Student: The target is the head vertex assembly chaperone from an unclassified Ishigurovirus: MNAAELVKQIDINQKEREKDLPTLSKTLYDQIVKEMLDMEVTSHMVESRDVDNFLFDVGPEVTIGRWDFIRQYLIPEFKKNGFDAKCVYESIEITVNKQLEVMFKWNTN

The starting nanobody, numbered sequentially along its chain, is: QVQLVEYGGGSVQAGGYLRLSCVASGSNFSSFTFGWYRQAPGKERELVASIFVNDYTRYADSVKGRFTISRDNAKNTVYLQMNSLKPEDTAVYYCAAFNFLRGRLDYWGQGTQVTVSS

Backbone model:
């Protein structure tokens, strides 16, 4: 195995390990939104430790750290679905986007 | 507070099948992730299968293609269909429920024995 083949195989292995991360992001997103719906809230704080607990329970093959998962996968998942999401100390603050909330109030008149 | 009770354990010949049920009592069934775990004598407890809030499922490699986890939110019940059973599937099987968003609250059943003979 030459150096170019080594680099290519490392890249293949990394992509294989990461292939499930979008699905895992969607899974945790659905869990959080379900919790918000059950509580009937439009703003919610999720502790980063809870994300660790989720990733740990998925299985030992998942090696991404919680903050890399949050920043690269989870926050973008929320933003594309009509939420504001940001890190606040050791947590993620998730809020229904203000523009969407204003539109909802107008449409329920 | 959630209480979990497993049903359906027993003895079966290799190649047979069993269906385990886990009946949950308490609130918020649909907000839990559920898992089936097993522990054979002298071994550590291992995750067999899990089902998440959005019905995403994961399986241990040793049971893929043979076992199926499912749930019925209307009946507050989680199932494990175990097909093509092998002697190495012999263990106590535990149902567990967890909600990561509440500081990882874990609830466990008492377990049910599954014995697969050659």
């Amino acid at each position: 195995m030459n150096a170019a083949e080594l680099v290519k195989q490392i890249d293949i292995n990394q992509k294989e390990r990461e292939k499930d991360l979008p699905t895992l992001s969607k899974t945790l997103y659905d869990q959080i939104v379900k919790e918000m719906l059950d509580m009937e809230v439009t703003s919610h704080m999720v502790e980063s430790r809870d994300v660790d607990n989720f990733l740990f329970d998925v299985g030992p093959e998942v090696t991404i750290g919680r903050w890399d998962f949050i920043r690269q996968y989870l926050i973008p998942e929320f933003k594309k679905n009509g939420f504001d999401a940001k890190c606040v100390y050791e947590s993620i603050e998730i809020t229904v986007n203000k523009q969407l909330e204003v539109m909802f109030k107008w449409n329920t008149n | 507070q959630v209480q979990l009770v497993e049903y359906g354990g027993g003895s079966v010949q290799a190649g047979g099948y069993l269906r385990l049920s886990c009946v949950a009592s308490g609130s918020n069934f649909s907000s839990f992730t559920f898992g089936w775990y097993r522990q054979a004598p002298g071994k550590e407890r291992e995750l067999v299968a899990s089902i998440f809030v959005n019905d995403y499922t994961r399986y241990a490699d040793s049971v893929k293609g043979r076992f199926t986890i499912s749930r019925d939110n209307a009946k507050n019940t989680v199932y494990l269909q175990m097909n093509s059973l092998k002697p190495e599937d012999t263990a106590v099987y535990y149902c567990a429920a967890f909600n990561f968003l509440r500081g990882r609250l874990d609830y466990w059943g008492q377990g049910t024995q599954v014995t697969v003979s050659s």

All structures and mutation effects here are computed predictions rather than measurements.

With V53->Y, N54->S and R104->H, does the binder become less sticky toward the target?

Tutor: Yes, it is predicted to be far less sticky, so the starting design remains our template. There, binder V53 rests against target Q31 and K34, N54 hydrogen-bonds to target T27 and D30, and R104 forms a salt bridge with target D57. The variant cannot be placed reliably, so which change matters is unclear.

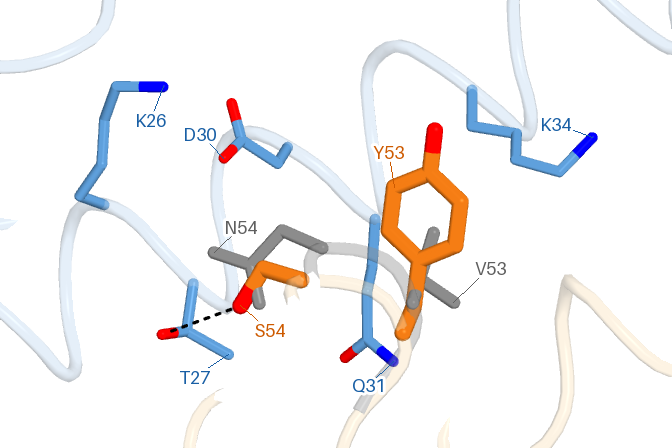
V53->Y and N54->S near target T27, D30, Q31 and K34, with old side chains gray, new ones orange and target residues blue. These views use one predicted model apiece and draw its polar contacts as dashes; some don't hold up in repeat predictions, and the text doesn't count them.

Student: Do F98->Y, N99->G and R104->L favour or disfavour binding?

Tutor: They disfavour predicted binding. In the template, binder F98 and R104 both meet target D57, while N99 only grazes the target. The new arrangement is uncertain, but leucine cannot keep a salt bridge, and glycine may loosen the CDR3 loop.

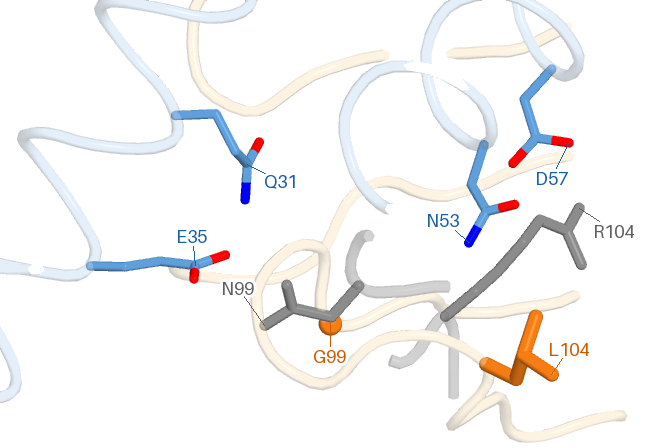
R104->L and N99->G with target Q31, E35, N53 and D57.

Student: Is the design with T33->V, F52->Y and N99->K a stronger binder?

Tutor: Yes, it is predicted to be far stronger, and it becomes the template. Binder V33 and K99 now press against target Q31 and E35 respectively, which their predecessors only brush. Binder Y52 keeps target T27 and F54 and trades V58 for Q31. Some contacts elsewhere go, including binder R58's salt bridge to target E61. A closer fit along the helix carrying Q31 may explain the gain, though no mutation can be credited alone.

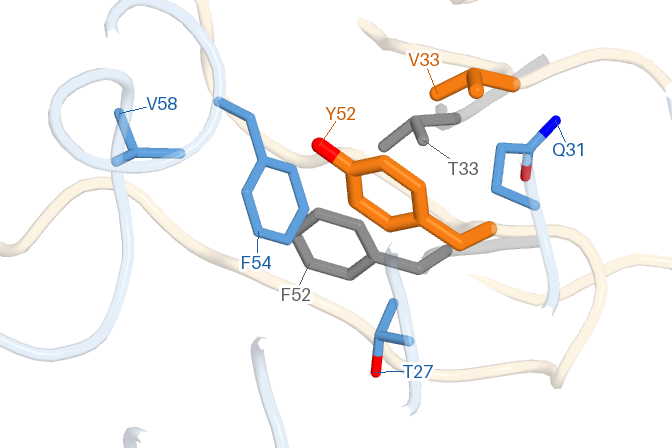
F52->Y and T33->V with target T27, Q31, F54 and V58.

Student: Do V53->I, Y56->H and R102->S make it less sticky?

Tutor: Yes, far less, by prediction. Binder I53 keeps valine's contacts, and position 102 is marginal either way. However, the smaller H56 no longer reaches target T23, and binder N54 loses its packing against target D30. These modest losses only partly explain so large a drop.

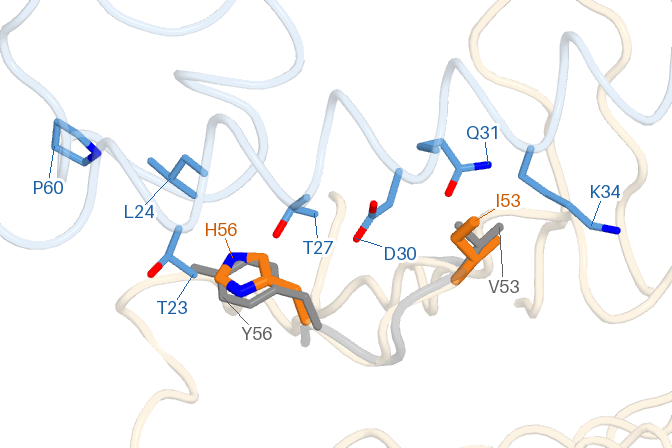
V53->I and Y56->H with target T23, L24, T27, D30, Q31 and K34.

Student: Comment on whether N54->H, F100->L and G103->D favour binding.

Tutor: They are predicted to disfavour it. Binder H54 hydrogen-bonds to target D30 but lets go of T27. In this template, binder F100 nestles among target L28, I32, V46, D50 and V51, whereas L100 lies against target Q31. Binder D103 finds no lasting partner.

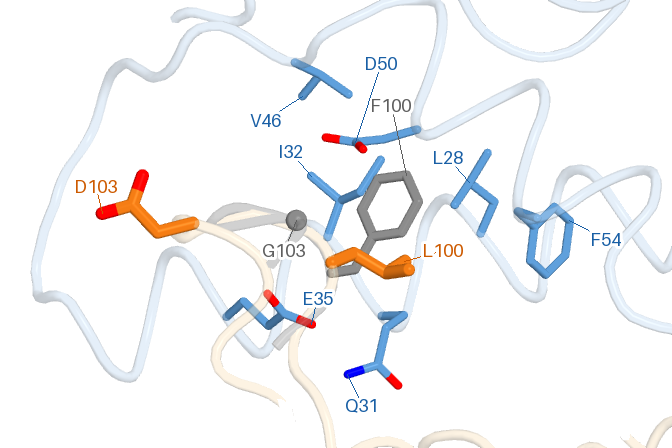
F100->L and G103->D with target L28, Q31, I32, V46 and D50.

Student: Do N28->Y, Y52->D and Y59->L give a stronger binder?

Tutor: No, the prediction is a far weaker one, with no dependable placement. Binder N28 is peripheral in the template, and Y59 bonds to target G59 through the backbone. Y52->D is a plausible culprit, since it replaces a ring covering target T27, Q31 and F54 with a short, negative side chain near an already acidic surface.

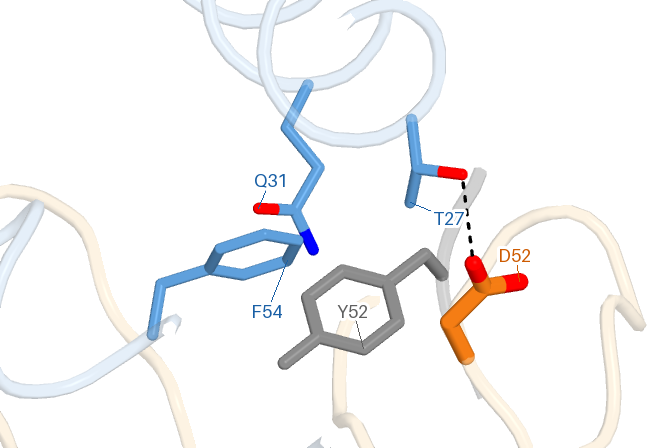
Y52->D with target T27, Q31 and F54.

Student: With Y56->I, Y59->W and R102->L, does the binder lose stickiness?

Tutor: Yes, it is expected to. Binder Y56 spans target T23, L24 and T27, but isoleucine reaches only T27, suggesting that a broad ring suits this patch. Binder W59 also loses the backbone bond to target G59, while L102 stays at the fringe.

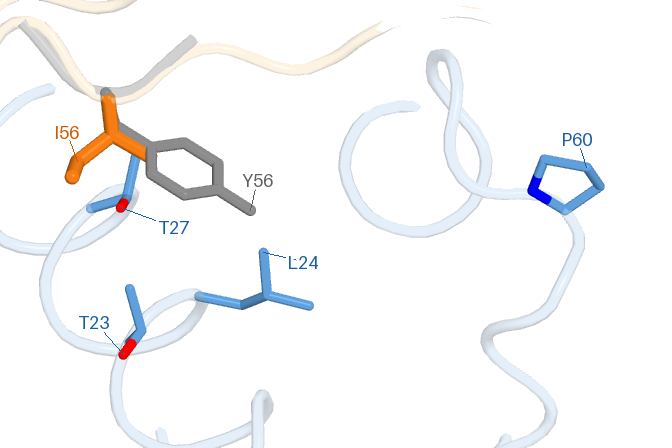
Y56->I with target T23, L24, T27 and P60.

Student: Do Y59->F, R102->M and G103->N favour or disfavour binding?

Tutor: Neither, as predicted binding is about the same, and the template stays. Binder F59 loses the backbone bond to target G59, N103 gains a hydrogen bond to target D50, and M102 hardly engages. The loss and gain may cancel.

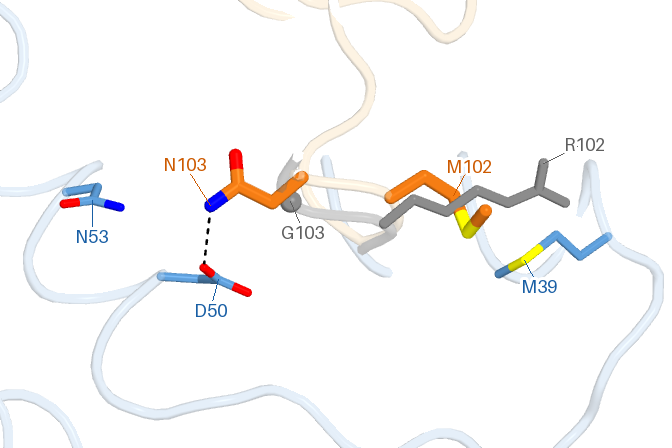
R102->M and G103->N with target M39, D50 and N53.

Student: Is the S30->W, F32->Q and L101->Y design stronger?

Tutor: No, it is computed to be far weaker. Binder S30 and F32 only skim the target in the template, but L101 fits among target I32, E35, M39 and H44. Tyrosine may be too bulky or polar there, although the variant's position is too uncertain to tell.

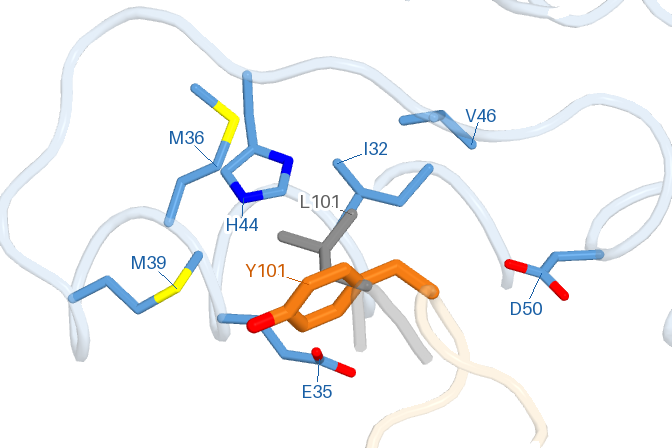
L101->Y laid onto the template's pose, with target I32, E35, M39 and H44.

Student: Do F32->Y, K99->L and F100->I leave the binder less sticky?

Tutor: Yes, less sticky in the prediction. Binder I100 moves to target Q31 and F54, giving up phenylalanine's packing around L28, I32 and V46. Binder L99 still touches target E35 but offers that acid no positive charge, and Y32 remains marginal.

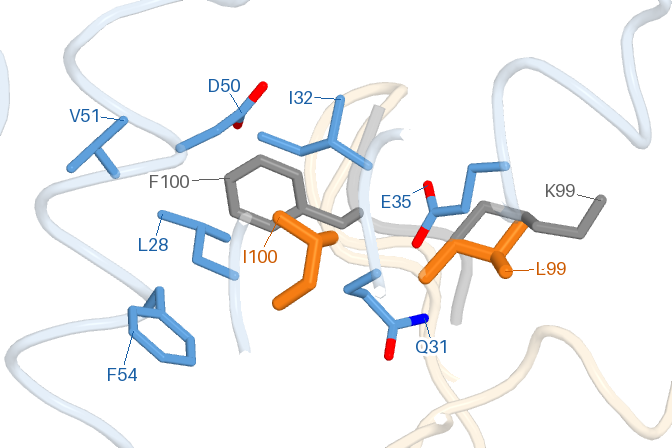
F100->I and K99->L with target L28, Q31, I32, E35 and F54.

Student: How do S31->N, V33->P and R58->H affect binding?

Tutor: They disfavour modelled binding. Binder N31 and P33 retain the old contacts. Binder R58 hydrogen-bonds to the target backbone at F54, L55 and V58, while H58 bonds at D57 instead. Binder F100 and L101 also both lose target I32, so the cost may lie partly away from the mutations.

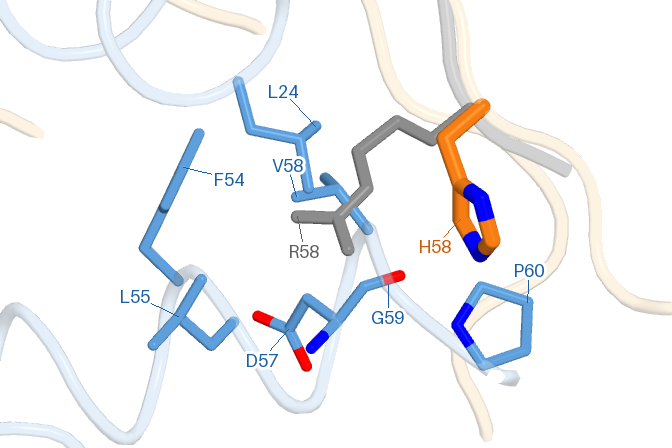
R58->H with target F54, L55, D57 and V58.

Student: Do Y52->P, V53->L and N54->D strengthen the binder?

Tutor: No, it is predicted to be far weaker, and no trustworthy complex emerges. In the template, this CDR2 stretch grips target T27, D30, Q31 and K34. Proline removes the aromatic ring and may distort the loop, while aspartate could repel target D30.

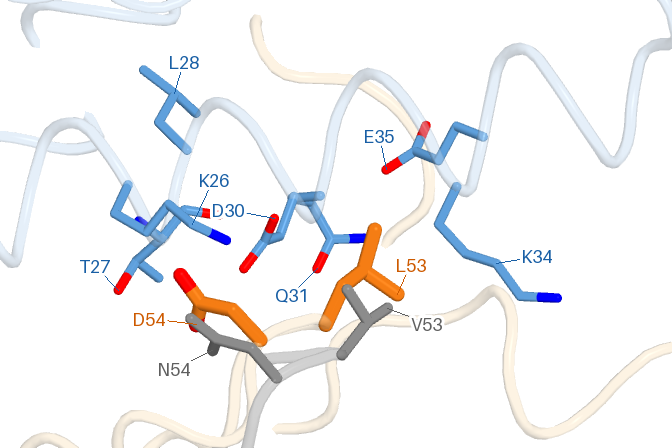
N54->D and V53->L laid onto the template's pose, with target T27, D30, Q31 and K34.

Student: With R58->S, Y59->G and L101->I, does it become less sticky?

Tutor: No, it is predicted to be about equally sticky, and the template stays. Binder I101 preserves leucine's contacts with target I32, E35, M39 and H44. Binder S58 and G59 give up hydrogen bonds to the target backbone, which suggests those bonds are dispensable.

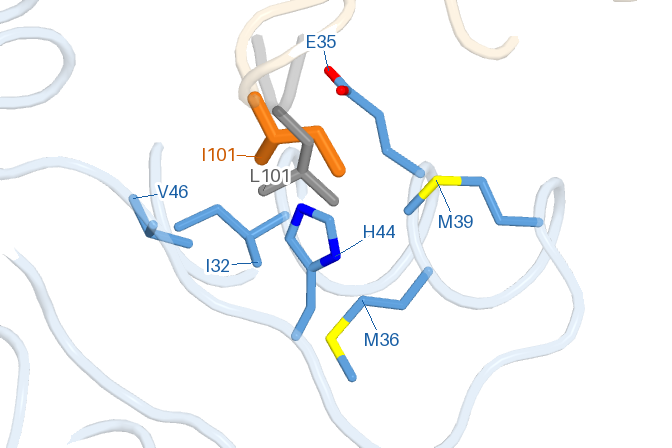
L101->I with target I32, E35, M39 and H44.

Student: Comment on whether N28->L, V53->P and L101->V favour binding.

Tutor: They strongly disfavour it in the prediction, leaving the binding geometry unresolved. Binder N28 contributes little contact in the template. Proline could disrupt binder V53's backbone bond to target Q31, and valine may be too short to fill binder L101's place beside target I32 and H44.

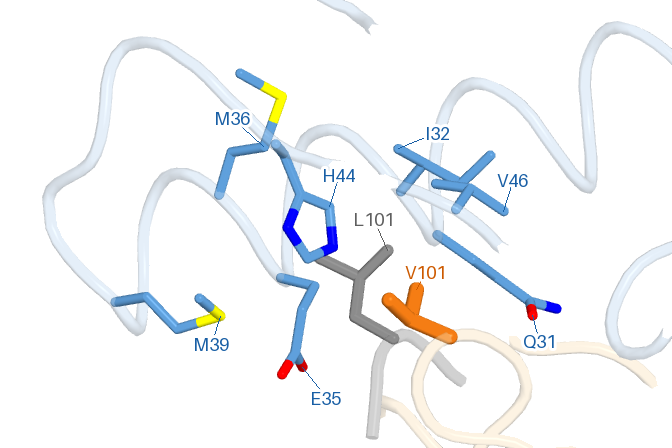
L101->V with target I32, E35, M39 and H44.

Student: Is the N54->P, Y59->K and R102->Y design a stronger binder?

Tutor: No, it is expected to be far weaker, and its contacts cannot be read reliably. Binder positions 59 and 102 accept some other replacements, so suspicion falls on proline, which removes the asparagine bonded to target T27 and constrains the backbone. That remains an inference.

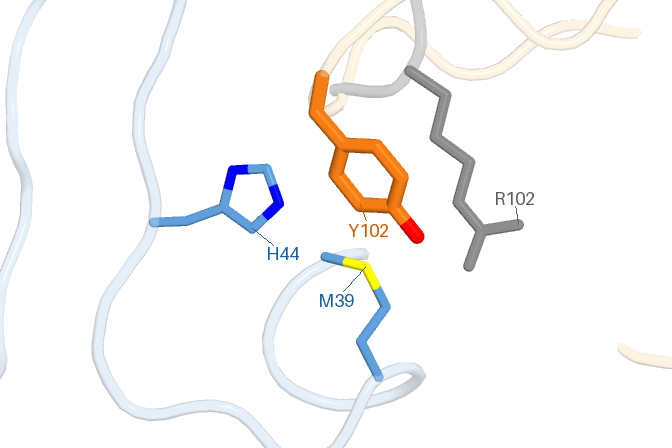
R102->Y laid onto the template's pose, with target M39 and H44.

Student: Do F98->W, F100->V and R102->G make the binder less sticky?

Tutor: No, it is predicted to be stickier, and this becomes the template. Binder R102 only brushes target M39, whereas G102 makes a backbone hydrogen bond to target D50. Binder V100 covers less than phenylalanine but touches target L28 and Q31 and keeps its backbone bond to E35. Binder W98 just grazes target D57, and K99 gains a salt bridge to target D38. Smaller residues may let CDR3 settle differently, but the credit is shared.

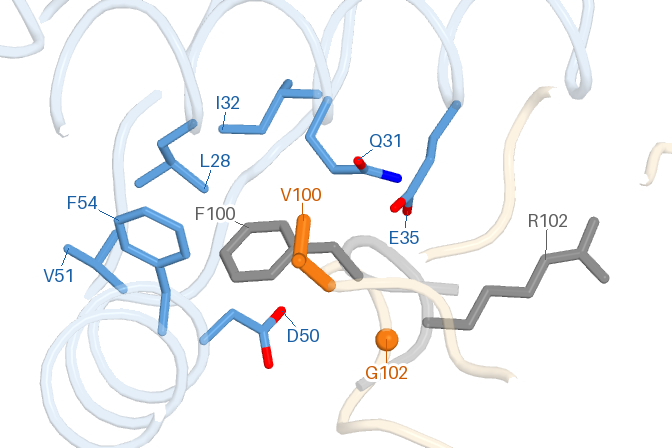
F100->V and R102->G with target L28, Q31, E35 and D50.

Student: Do R58->K, K99->R and V100->I favour or disfavour binding?

Tutor: They do neither in the prediction, so the template stays. Binder K58 holds target V58 as arginine does. Binder R99 keeps target E35 but loses the bridge to D38, while I100 adds contact with target F54. These conservative changes seem to balance.

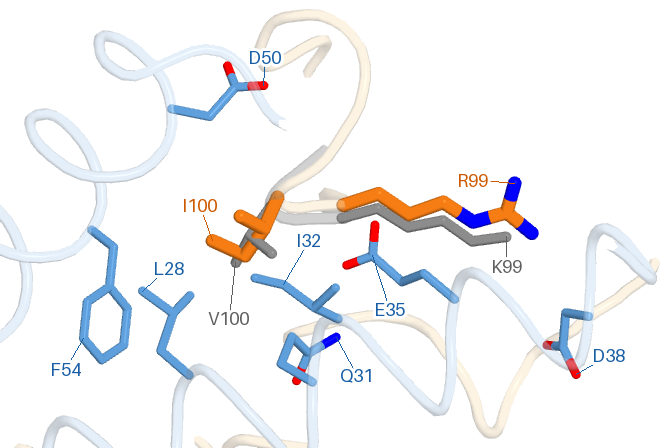
V100->I and K99->R with target L28, Q31, E35, D38 and F54.

Student: Which design is best overall, and what does this target want?

Tutor: The best carries T33->V, F52->Y, F98->W, N99->K, F100->V and R102->G: QVQLVEYGGGSVQAGGYLRLSCVASGSNFSSFVFGWYRQAPGKERELVASIYVNDYTRYADSVKGRFTISRDNAKNTVYLQMNSLKPEDTAVYYCAAWKVLGGRLDYWGQGTQVTVSS

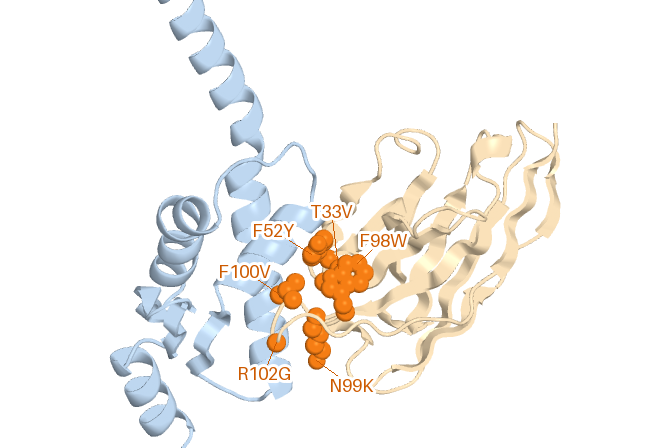
The whole final complex, with the target pale blue, the binder pale orange and side chains that differ from the start as orange spheres.

It is predicted to bind far better than the start, with moderate confidence in its interface. Because mutations always come in groups, preferences at single positions are inferences.

The predictions favour close coverage of the target's helical surface from T23 to D38. On the binder, that means S31 bonding to target Q31 and D38, compact valines at 33 and 53, tyrosines at 52 and 56, and a neutral hydrogen-bonding asparagine at 54.

In CDR3, they favour a positive residue at 99 near target E35 and D38, and leucine or isoleucine at 101 against target I32 and H44. Valine or isoleucine suits binder position 100 alongside W98 and G102, although designs replacing F100 without those partners fare worse. Binder glycines 102 and 103 offer their backbones to target D50, and R104 pairs with target D57. Binder positions 58 and 59 appear more forgiving.

The predictions argue against proline at binder positions 52 to 54, aspartate at 52 or 54, smaller side chains at 56, tyrosine or valine at 101, and giving up the arginine at 104.